# Fitting a nanobody to a VOC family protein

The site on this target, a VOC family protein from Alphaproteobacteria, posed a mixed chemical problem. Its strands carried aromatic and aliphatic side chains among charged ones, beside a helical segment and loops with exposed backbone. A binder had to cover the greasy surface without burying polar groups unpaired.

Target sequence: MESARPHGIFVWNELNTRDIAGAKAFYAATLGWTFEAMPIEGGADYCIIRHGETRVGGIFVLDGPEFDGVPEHWFSYIAVDDVDARAATVAEAGGAVLRPAFDIAGVGRIAIIRDSRGAVSGWITPAM

Starting nanobody (VHH): DVQLVESGGGLVQPGGSLRLSCAASGFTFLVRIMGWFRQAPGKEREFIGGIYKLLDYIYYAVSVKGRFTISRDNSKNTLYLQMNSLRPEDTAVYYCAALTVIPMKLGKPKNYWGQGTLVTVSS

Computed backbone of the complex, before any changes:
Amino acid sequence: MESARPHGIFVWNELNTRDIAGAKAFYAATLGWTFEAMPIEGGADYCIIRHGETRVGGIFVLDGPEFDGVPEHWFSYIAVDDVDARAATVAEAGGAVLRPAFDIAGVGRIAIIRDSRGAVSGWITPAM
Amino acid sequence: DVQLVESGGGLVQPGGSLRLSCAASGFTFLVRIMGWFRQAPGKEREFIGGIYKLLDYIYYAVSVKGRFTISRDNSKNTLYLQMNSLRPEDTAVYYCAALTVIPMKLGKPKNYWGQGTLVTVSS
């Protein structure tokens, strides 16, 4: 991570899909995206979306009966300067904190926020 | 340390109701689903419903749709399962679960389970 803390900008987007092969084919054909497997401990790969040299997001596979009924969707992460401080302002502004801020080692500190109209996003203070 | 603690199980007659609770604590990672599973004797564990947290979206397995209702209290980090119109085939150990996601460099995904609470539906 760079030392400067971004704030108020989108920093990661995640496609949630049951059909990763179909999604790859669709976005390769329509947007020219390419895909990079990122190995994770435990054998599963996380799929990174690239456009040229830029990592533009990832793909999560909705695999298993626990995902039946969950719609295919995109999920966005927004960088914030201080997620604890920003999350504390959410209820007054008419939203909800669906998941209080927590740390993910090597990634950052994340909260899950629903805005005043019901849209959900992740707010992240990236790790230094 | 992650803990999921279920409560509210017991014996109930057919047509009756029970309300289960799941208190969650100690999470230091992203959870995609907070949900309920059940396992009847001699059967595989079955997902019955949950909250997909990235959409704040509650959903149910077909087997319980219309009879079970999931709710939550985010200030207490507690998930509830209201079970109505109970049938003998609903007899099972009910588990609360937290199913994780790795959007980036977290390591391997983990699923976390409570110890379960027994629900018996019998005359």
């Amino acid at each position: 991570m760079e030392s400067a803390r971004p704030h108020g900008i989108f920093v990661w987007n995640e496609l949630n899909t049951r059909d990763i092969a179909g999604a790859k084919a669709f976005y390769a054909a329509t947007l020219g995206w390419t895909f990079e497997a990122m190995p994770i401990e435990g054998g599963a790969d996380y799929c990174i979306i690239r456009h040229g040299e830029t990592r533009v997001g990832g793909i999560f596979v909705l695999d298993g009966p626990e995902f039946d009924g969950v719609p295919e969707h995109w999920f966005s992460y927004i960088a914030v300067d201080d997620v604890d401080a920003r999350a504390a302002t959410v209820a007054e502004a008419g939203g909800a904190v669906l998941r209080p801020a927590f740390d993910i080692a090597g990634v950052g500190r994340i909260a899950i926020i629903r805005d005043s109209r019901g849209a959900v996003s992740g707010w992240i203070t990236p790790a230094m | 340390d992650v803990q999921l603690v279920e409560s509210g199980g017991g014996l109930v007659q057919p047509g009756g109701s029970l309300r289960l609770s799941c208190a969650a604590s100690g999470f230091t990672f992203l959870v995609r689903i907070m949900g309920w599973f059940r396992q009847a004797p001699g059967k595989e564990r079955e997902f019955i419903g949950g909250i997909y947290k990235l959409l704040d979206y509650i959903y149910y397995a077909v087997s319980v749709k219309g009879r079970f209702t999931i709710s939550r209290d985010n200030s207490k980090n507690t998930l509830y399962l209201q079970m109505n119109s109970l049938r003998p085939e609903d007899t099972a150990v009910y588990y609360c679960a937290a199913l994780t996601v790795i959007p980036m460099k977290l390591g391997k995904p983990k699923n976390y389970w409570g110890q379960g609470t027994l629900v018996t539906v019998s005359s």

All structures and outcomes came from computation, and none was measured experimentally. Each step mutated the parent, meaning the best design so far. Numbering runs sequentially along each chain rather than by an antibody scheme, and residues belong to the binder unless marked as the target's.

## 1. F29S+N111M

The F29S+N111M variant was predicted to bind far better and became the parent. In CDR1, F29 had made a backbone hydrogen bond to target R99. Serine instead lay against target F102, while V31 bonded to that arginine. In CDR3, methionine reached target E66, where asparagine had lacked a steady partner. Either mutation could have driven the gain.

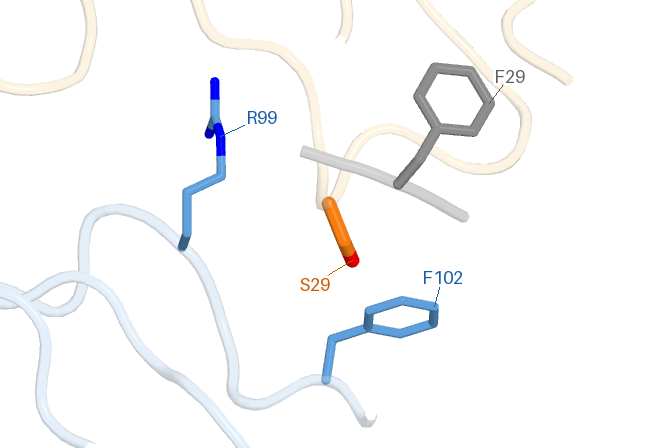
F29S near target R99 and F102, old binder overlaid on the new pose, with the old side chain gray, the new orange and target residues blue. The close-ups each come from a single predicted structure, whose polar contacts are dashed; only those that persist from model to model count as bonds in the text.

## 2. R32T

With R32T, predicted affinity sank far below the parent's. The CDR1 arginine had only grazed target E14, N16, F60 and Y77, yet the variant could not be placed reliably. Threonine may have lacked the reach and charge to complement target E14.

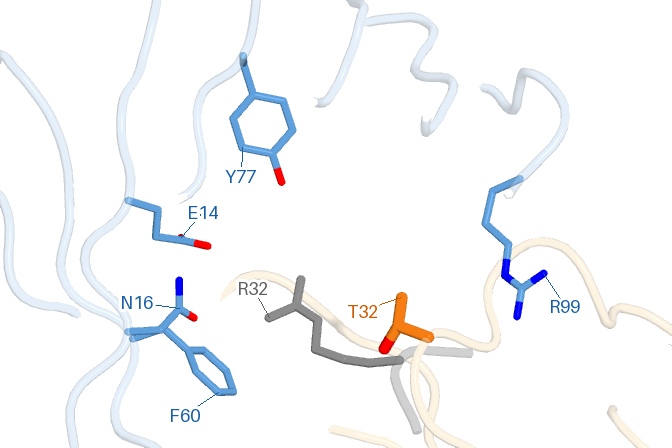
R32T overlaid on the parent's pose, near target E14, N16, F60 and Y77.

## 3. Y52E+L106Y

Y52E+L106Y was modelled as a far worse binder than the parent. In CDR2, Y52 had nestled among target F67, V70 and H73, hydrogen-bonding to the histidine, while L106 in CDR3 had met target I40 and Y46. No dependable pose emerged. A charge in a largely nonpolar niche was one plausible cause, and bulk at 106 another.

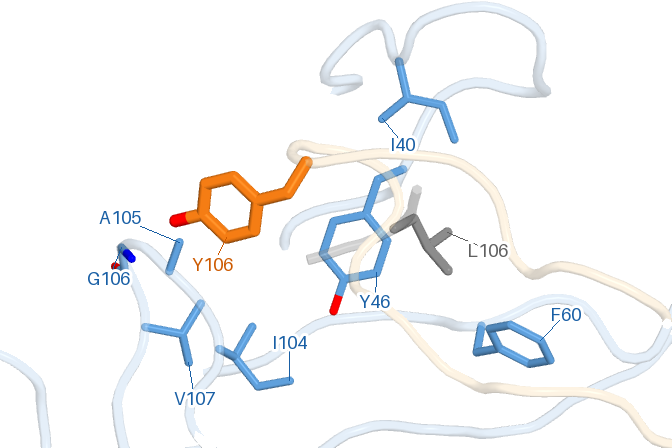
L106Y overlaid on the parent's pose, near target I40, Y46 and F60.

## 4. L54Y

After L54Y, the binder showed a large loss in computed affinity. The CDR2 leucine had rested on target F75, and the variant found no convincing fit. The space there was probably too tight for a rigid ring with a polar tip.

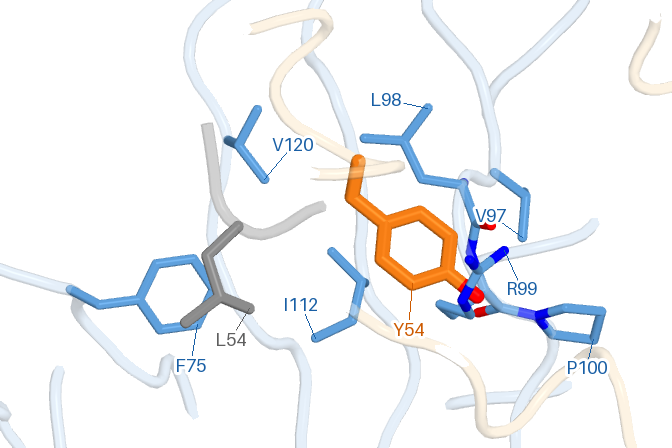
L54Y overlaid on the parent's pose, near target F75, I112 and V120.

## 5. K53I

In the modelled complex, K53I bound more favorably than the parent and was carried forward. The CDR2 lysine had held its positive charge near target R99, whereas isoleucine packed against that arginine, plausibly trading repulsion for nonpolar contact. S29 also gained a hydrogen bond to the backbone of target P100.

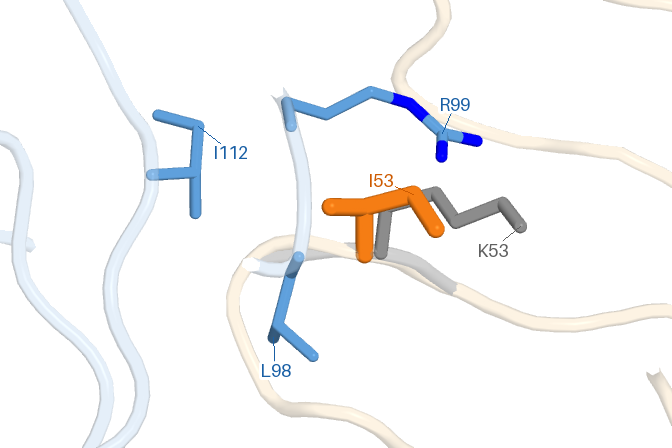
K53I beside target L98, R99 and I112.

## 6. L30S+P109R

L30S+P109R was expected to bind about as well as the parent and was set aside. In CDR3, arginine kept proline's contact with target F60 and added hydrogen bonds to the backbone of target V61 and D63. In CDR1, serine gave up most of leucine's contact with target I104, and its neighbors lost hydrogen bonds. The effects may have cancelled.

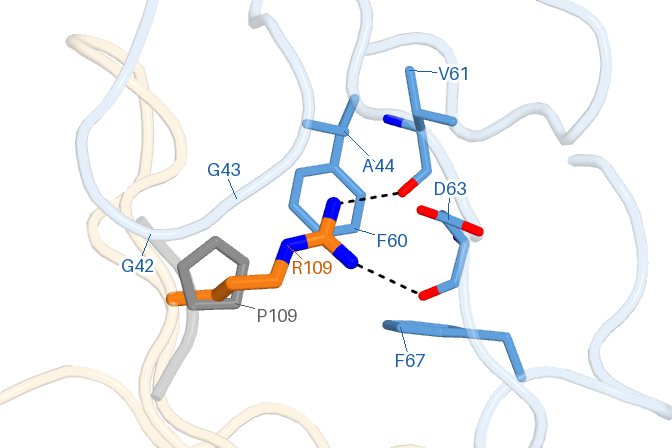
P109R beside target F60, V61 and D63.

## 7. Y59L+P103A

The predicted affinity of Y59L+P103A fell far below the parent's. Y59 in CDR2 had spanned target E66, D68, G69 and V70, hydrogen-bonding to the glutamate's backbone. Leucine reached only target G69 and V70. In CDR3, alanine kept target Y77 but lost target I104 and I110. Both mutations thinned the interface, so either could have been responsible.

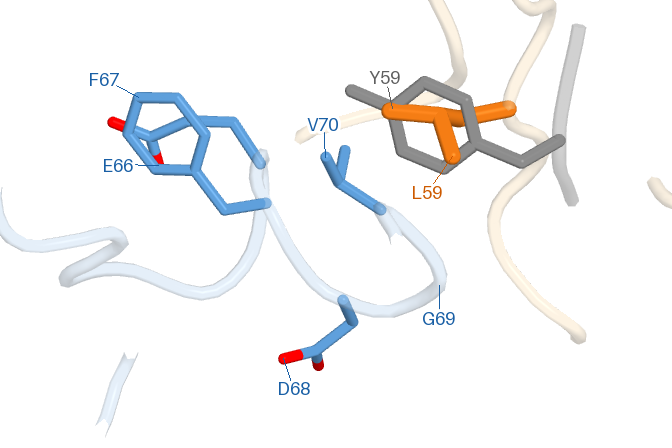
Y59L along the target stretch from E66 to V70.

## 8. L106N

L106N was computed to be about as good a binder as the parent, which stayed in place. In this parent, leucine had no stable target partner, so there was perhaps little to lose. Asparagine touched target Y46 without evident benefit.

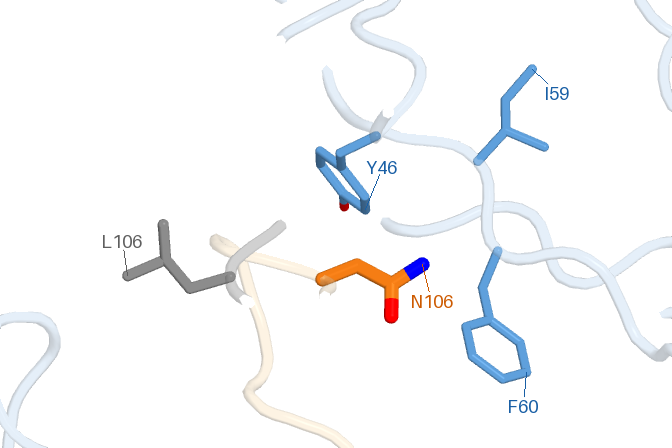
L106N near target Y46, I59 and F60, old binder overlaid on the new pose.

## 9. Y59W

Y59W brought a large predicted loss in affinity, and the variant's placement was uncertain. Tryptophan is bulkier than tyrosine and lacks its hydroxyl, so it probably could not reproduce the fit along target E66 to V70 or the backbone hydrogen bond. Aromatic character alone seemed insufficient.

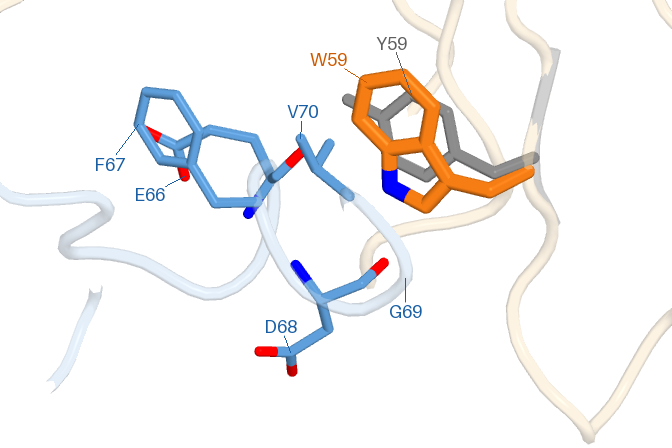
Y59W overlaid on the parent's pose, along target E66 to V70.

## 10. L106N+P109R

In the model, L106N+P109R bound more favorably and became the parent. N106 met target I40, and R109 again hydrogen-bonded to the backbone of target V61 and D63. S29 shifted its hydrogen bond to the backbone of target I110. Since L106N alone had been neutral, the arginine, offering donors that proline lacks, likely supplied the gain, possibly in concert with asparagine.

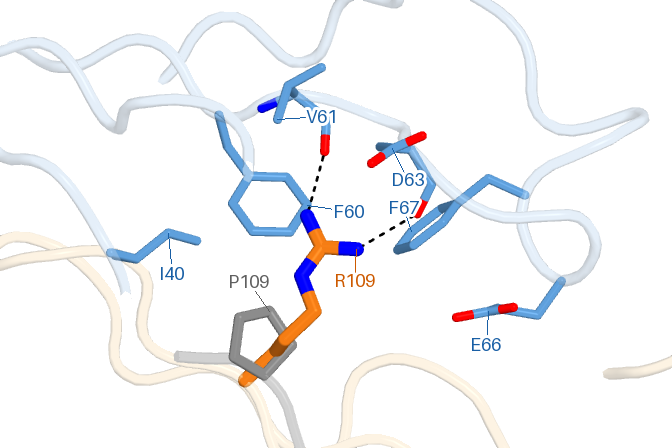
P109R among target I40, F60, V61 and D63.

## 11. I33V+D56I

The I33V+D56I variant was predicted to bind worse than the parent. The shorter valine in CDR1 kept target F67 but lost target E66. In CDR2, isoleucine added contact with target V120 but forfeited aspartate's salt bridge to target R114. The extra nonpolar contact apparently did not repay these losses.

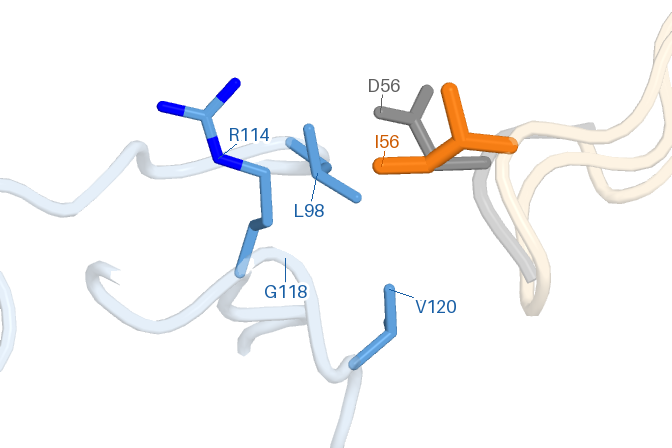
D56I beside target L98, R114 and V120.

## 12. L55N+L99K

With L55N+L99K, computed affinity dropped far below the parent's. L55 in CDR2 had covered target P71 and H73, whereas asparagine only brushed the surface. In CDR3, lysine kept target F67 and formed a salt bridge with target E66. Lost packing, or the cost of partly burying a charge, may have outweighed that new pair.

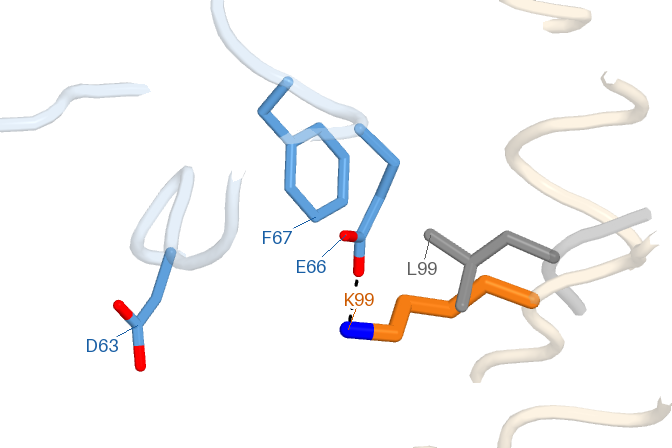
L99K beside target D63, E66 and F67.

## 13. V31W+R109I

V31W+R109I was a worse predicted binder than the parent. Position 31 in CDR1 stayed at the fringe of target R99 despite its added bulk. Isoleucine still lay on target F60 but could not hydrogen-bond to target V61 and D63. This fitted a role for arginine's polar tip, although tryptophan may also have hurt.

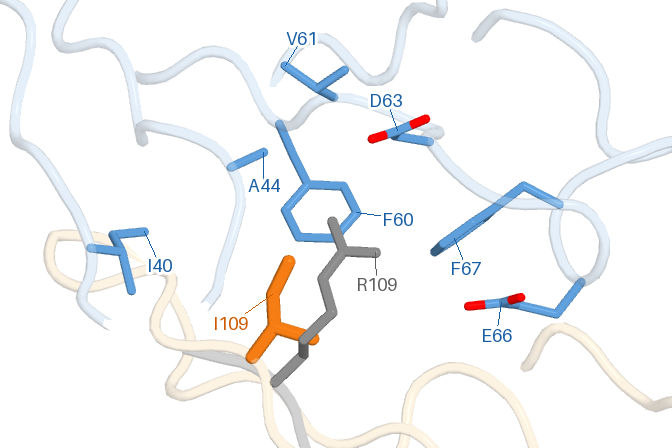
R109I beside target F60, V61 and D63.

## 14. L30G+Y59F

After L30G+Y59F, the binder lost modelled affinity relative to the parent. Glycine removed the contact with target I104 and may have loosened CDR1. Phenylalanine preserved the ring's packing but lost the hydrogen bond to the backbone of target E66. The two costs could not be separated.

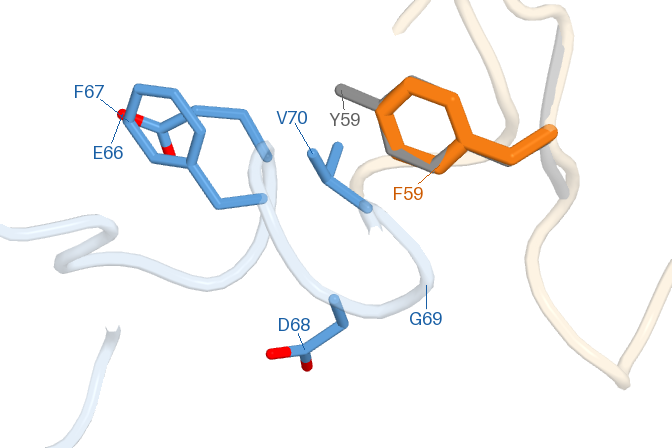
Y59F along target E66 to V70.

## 15. Y52D+L54I

In the computed complex, Y52D+L54I bound less favorably than the parent. Aspartate scarcely reached target F67 and V70 and lost the bond to target H73. Isoleucine kept target F75 and added target I112. The missing tyrosine was thus the likelier cause, though it was not tested alone.

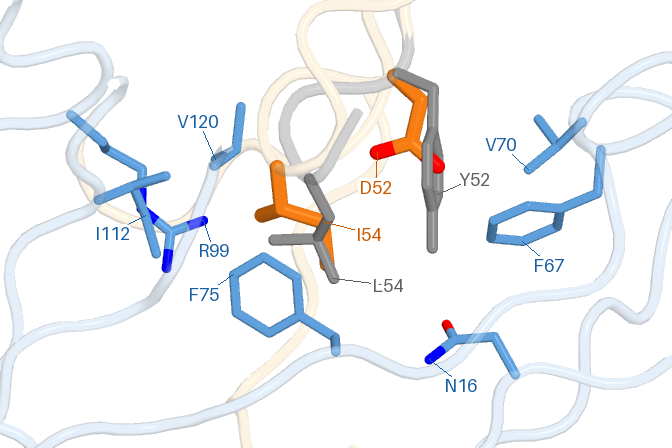
Y52D+L54I among target F67, V70, F75 and I112.

## 16. Y57N+L99G

The expected affinity of Y57N+L99G lay far below the parent's. Y57 in CDR2 had leaned on target P71 and hydrogen-bonded to the backbone of target G69, but asparagine merely skimmed both. Glycine abandoned leucine's contact with target F67. Together they probably left this stretch poorly covered.

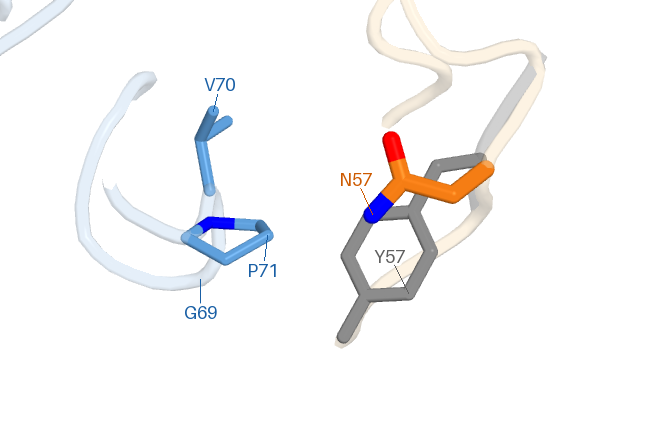
Y57N beside target G69, V70 and P71.

## 17. I33H+G107K

I33H+G107K was modelled as a far poorer binder than the parent. Histidine kept target E66 but lost isoleucine's hydrophobic contact with target F67. Lysine in CDR3, like glycine before it, made only glancing contact with target I40 and Y46. Any harm at 107 was not explained by its contacts and might have reflected loop strain.

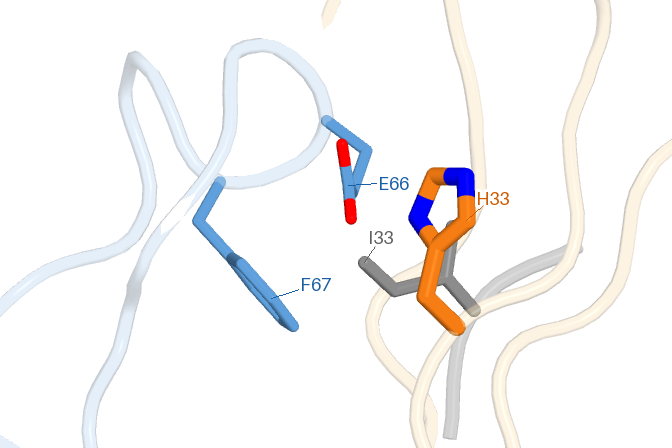
I33H beside target E66 and F67.

## What the target wants

The best design carried F29S+K53I+L106N+P109R+N111M. It was predicted to bind far better than the start, with a confidently modelled interface.

Its sequence: DVQLVESGGGLVQPGGSLRLSCAASGFTSLVRIMGWFRQAPGKEREFIGGIYILLDYIYYAVSVKGRFTISRDNSKNTLYLQMNSLRPEDTAVYYCAALTVIPMKNGKRKMYWGQGTLVTVSS

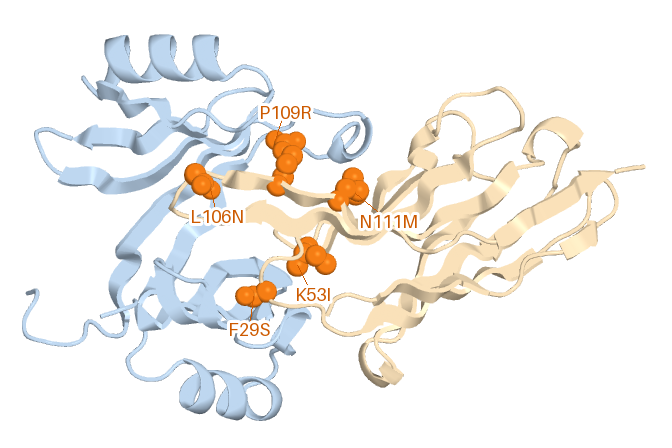
The whole final complex, target pale blue and binder pale orange, with side chains that differ from the start as orange spheres.

The predictions favored tyrosines at 52, 57 and 59, combining ring packing with hydrogen bonds along target E66 to H73. They also favored aliphatic side chains around them: I33 and L99 on target F67, L54 on target F75, L55 on target P71, and I53 against target R99. Charges suited positions with a partner, namely R32 with target E14, D56 with target R114, and R109 with the backbone of target V61 and D63. The small S29 and the long, nonpolar M111 were favored as a pair.

Single mutations argued most clearly against lysine at 53, threonine at 32, and oversized rings at 54 or 59. Paired mutations, less decisively, argued against acids at 52, against shrinking the hydrophobic contacts or making them polar, and against trading established hydrogen bonds or salt bridges for packing alone.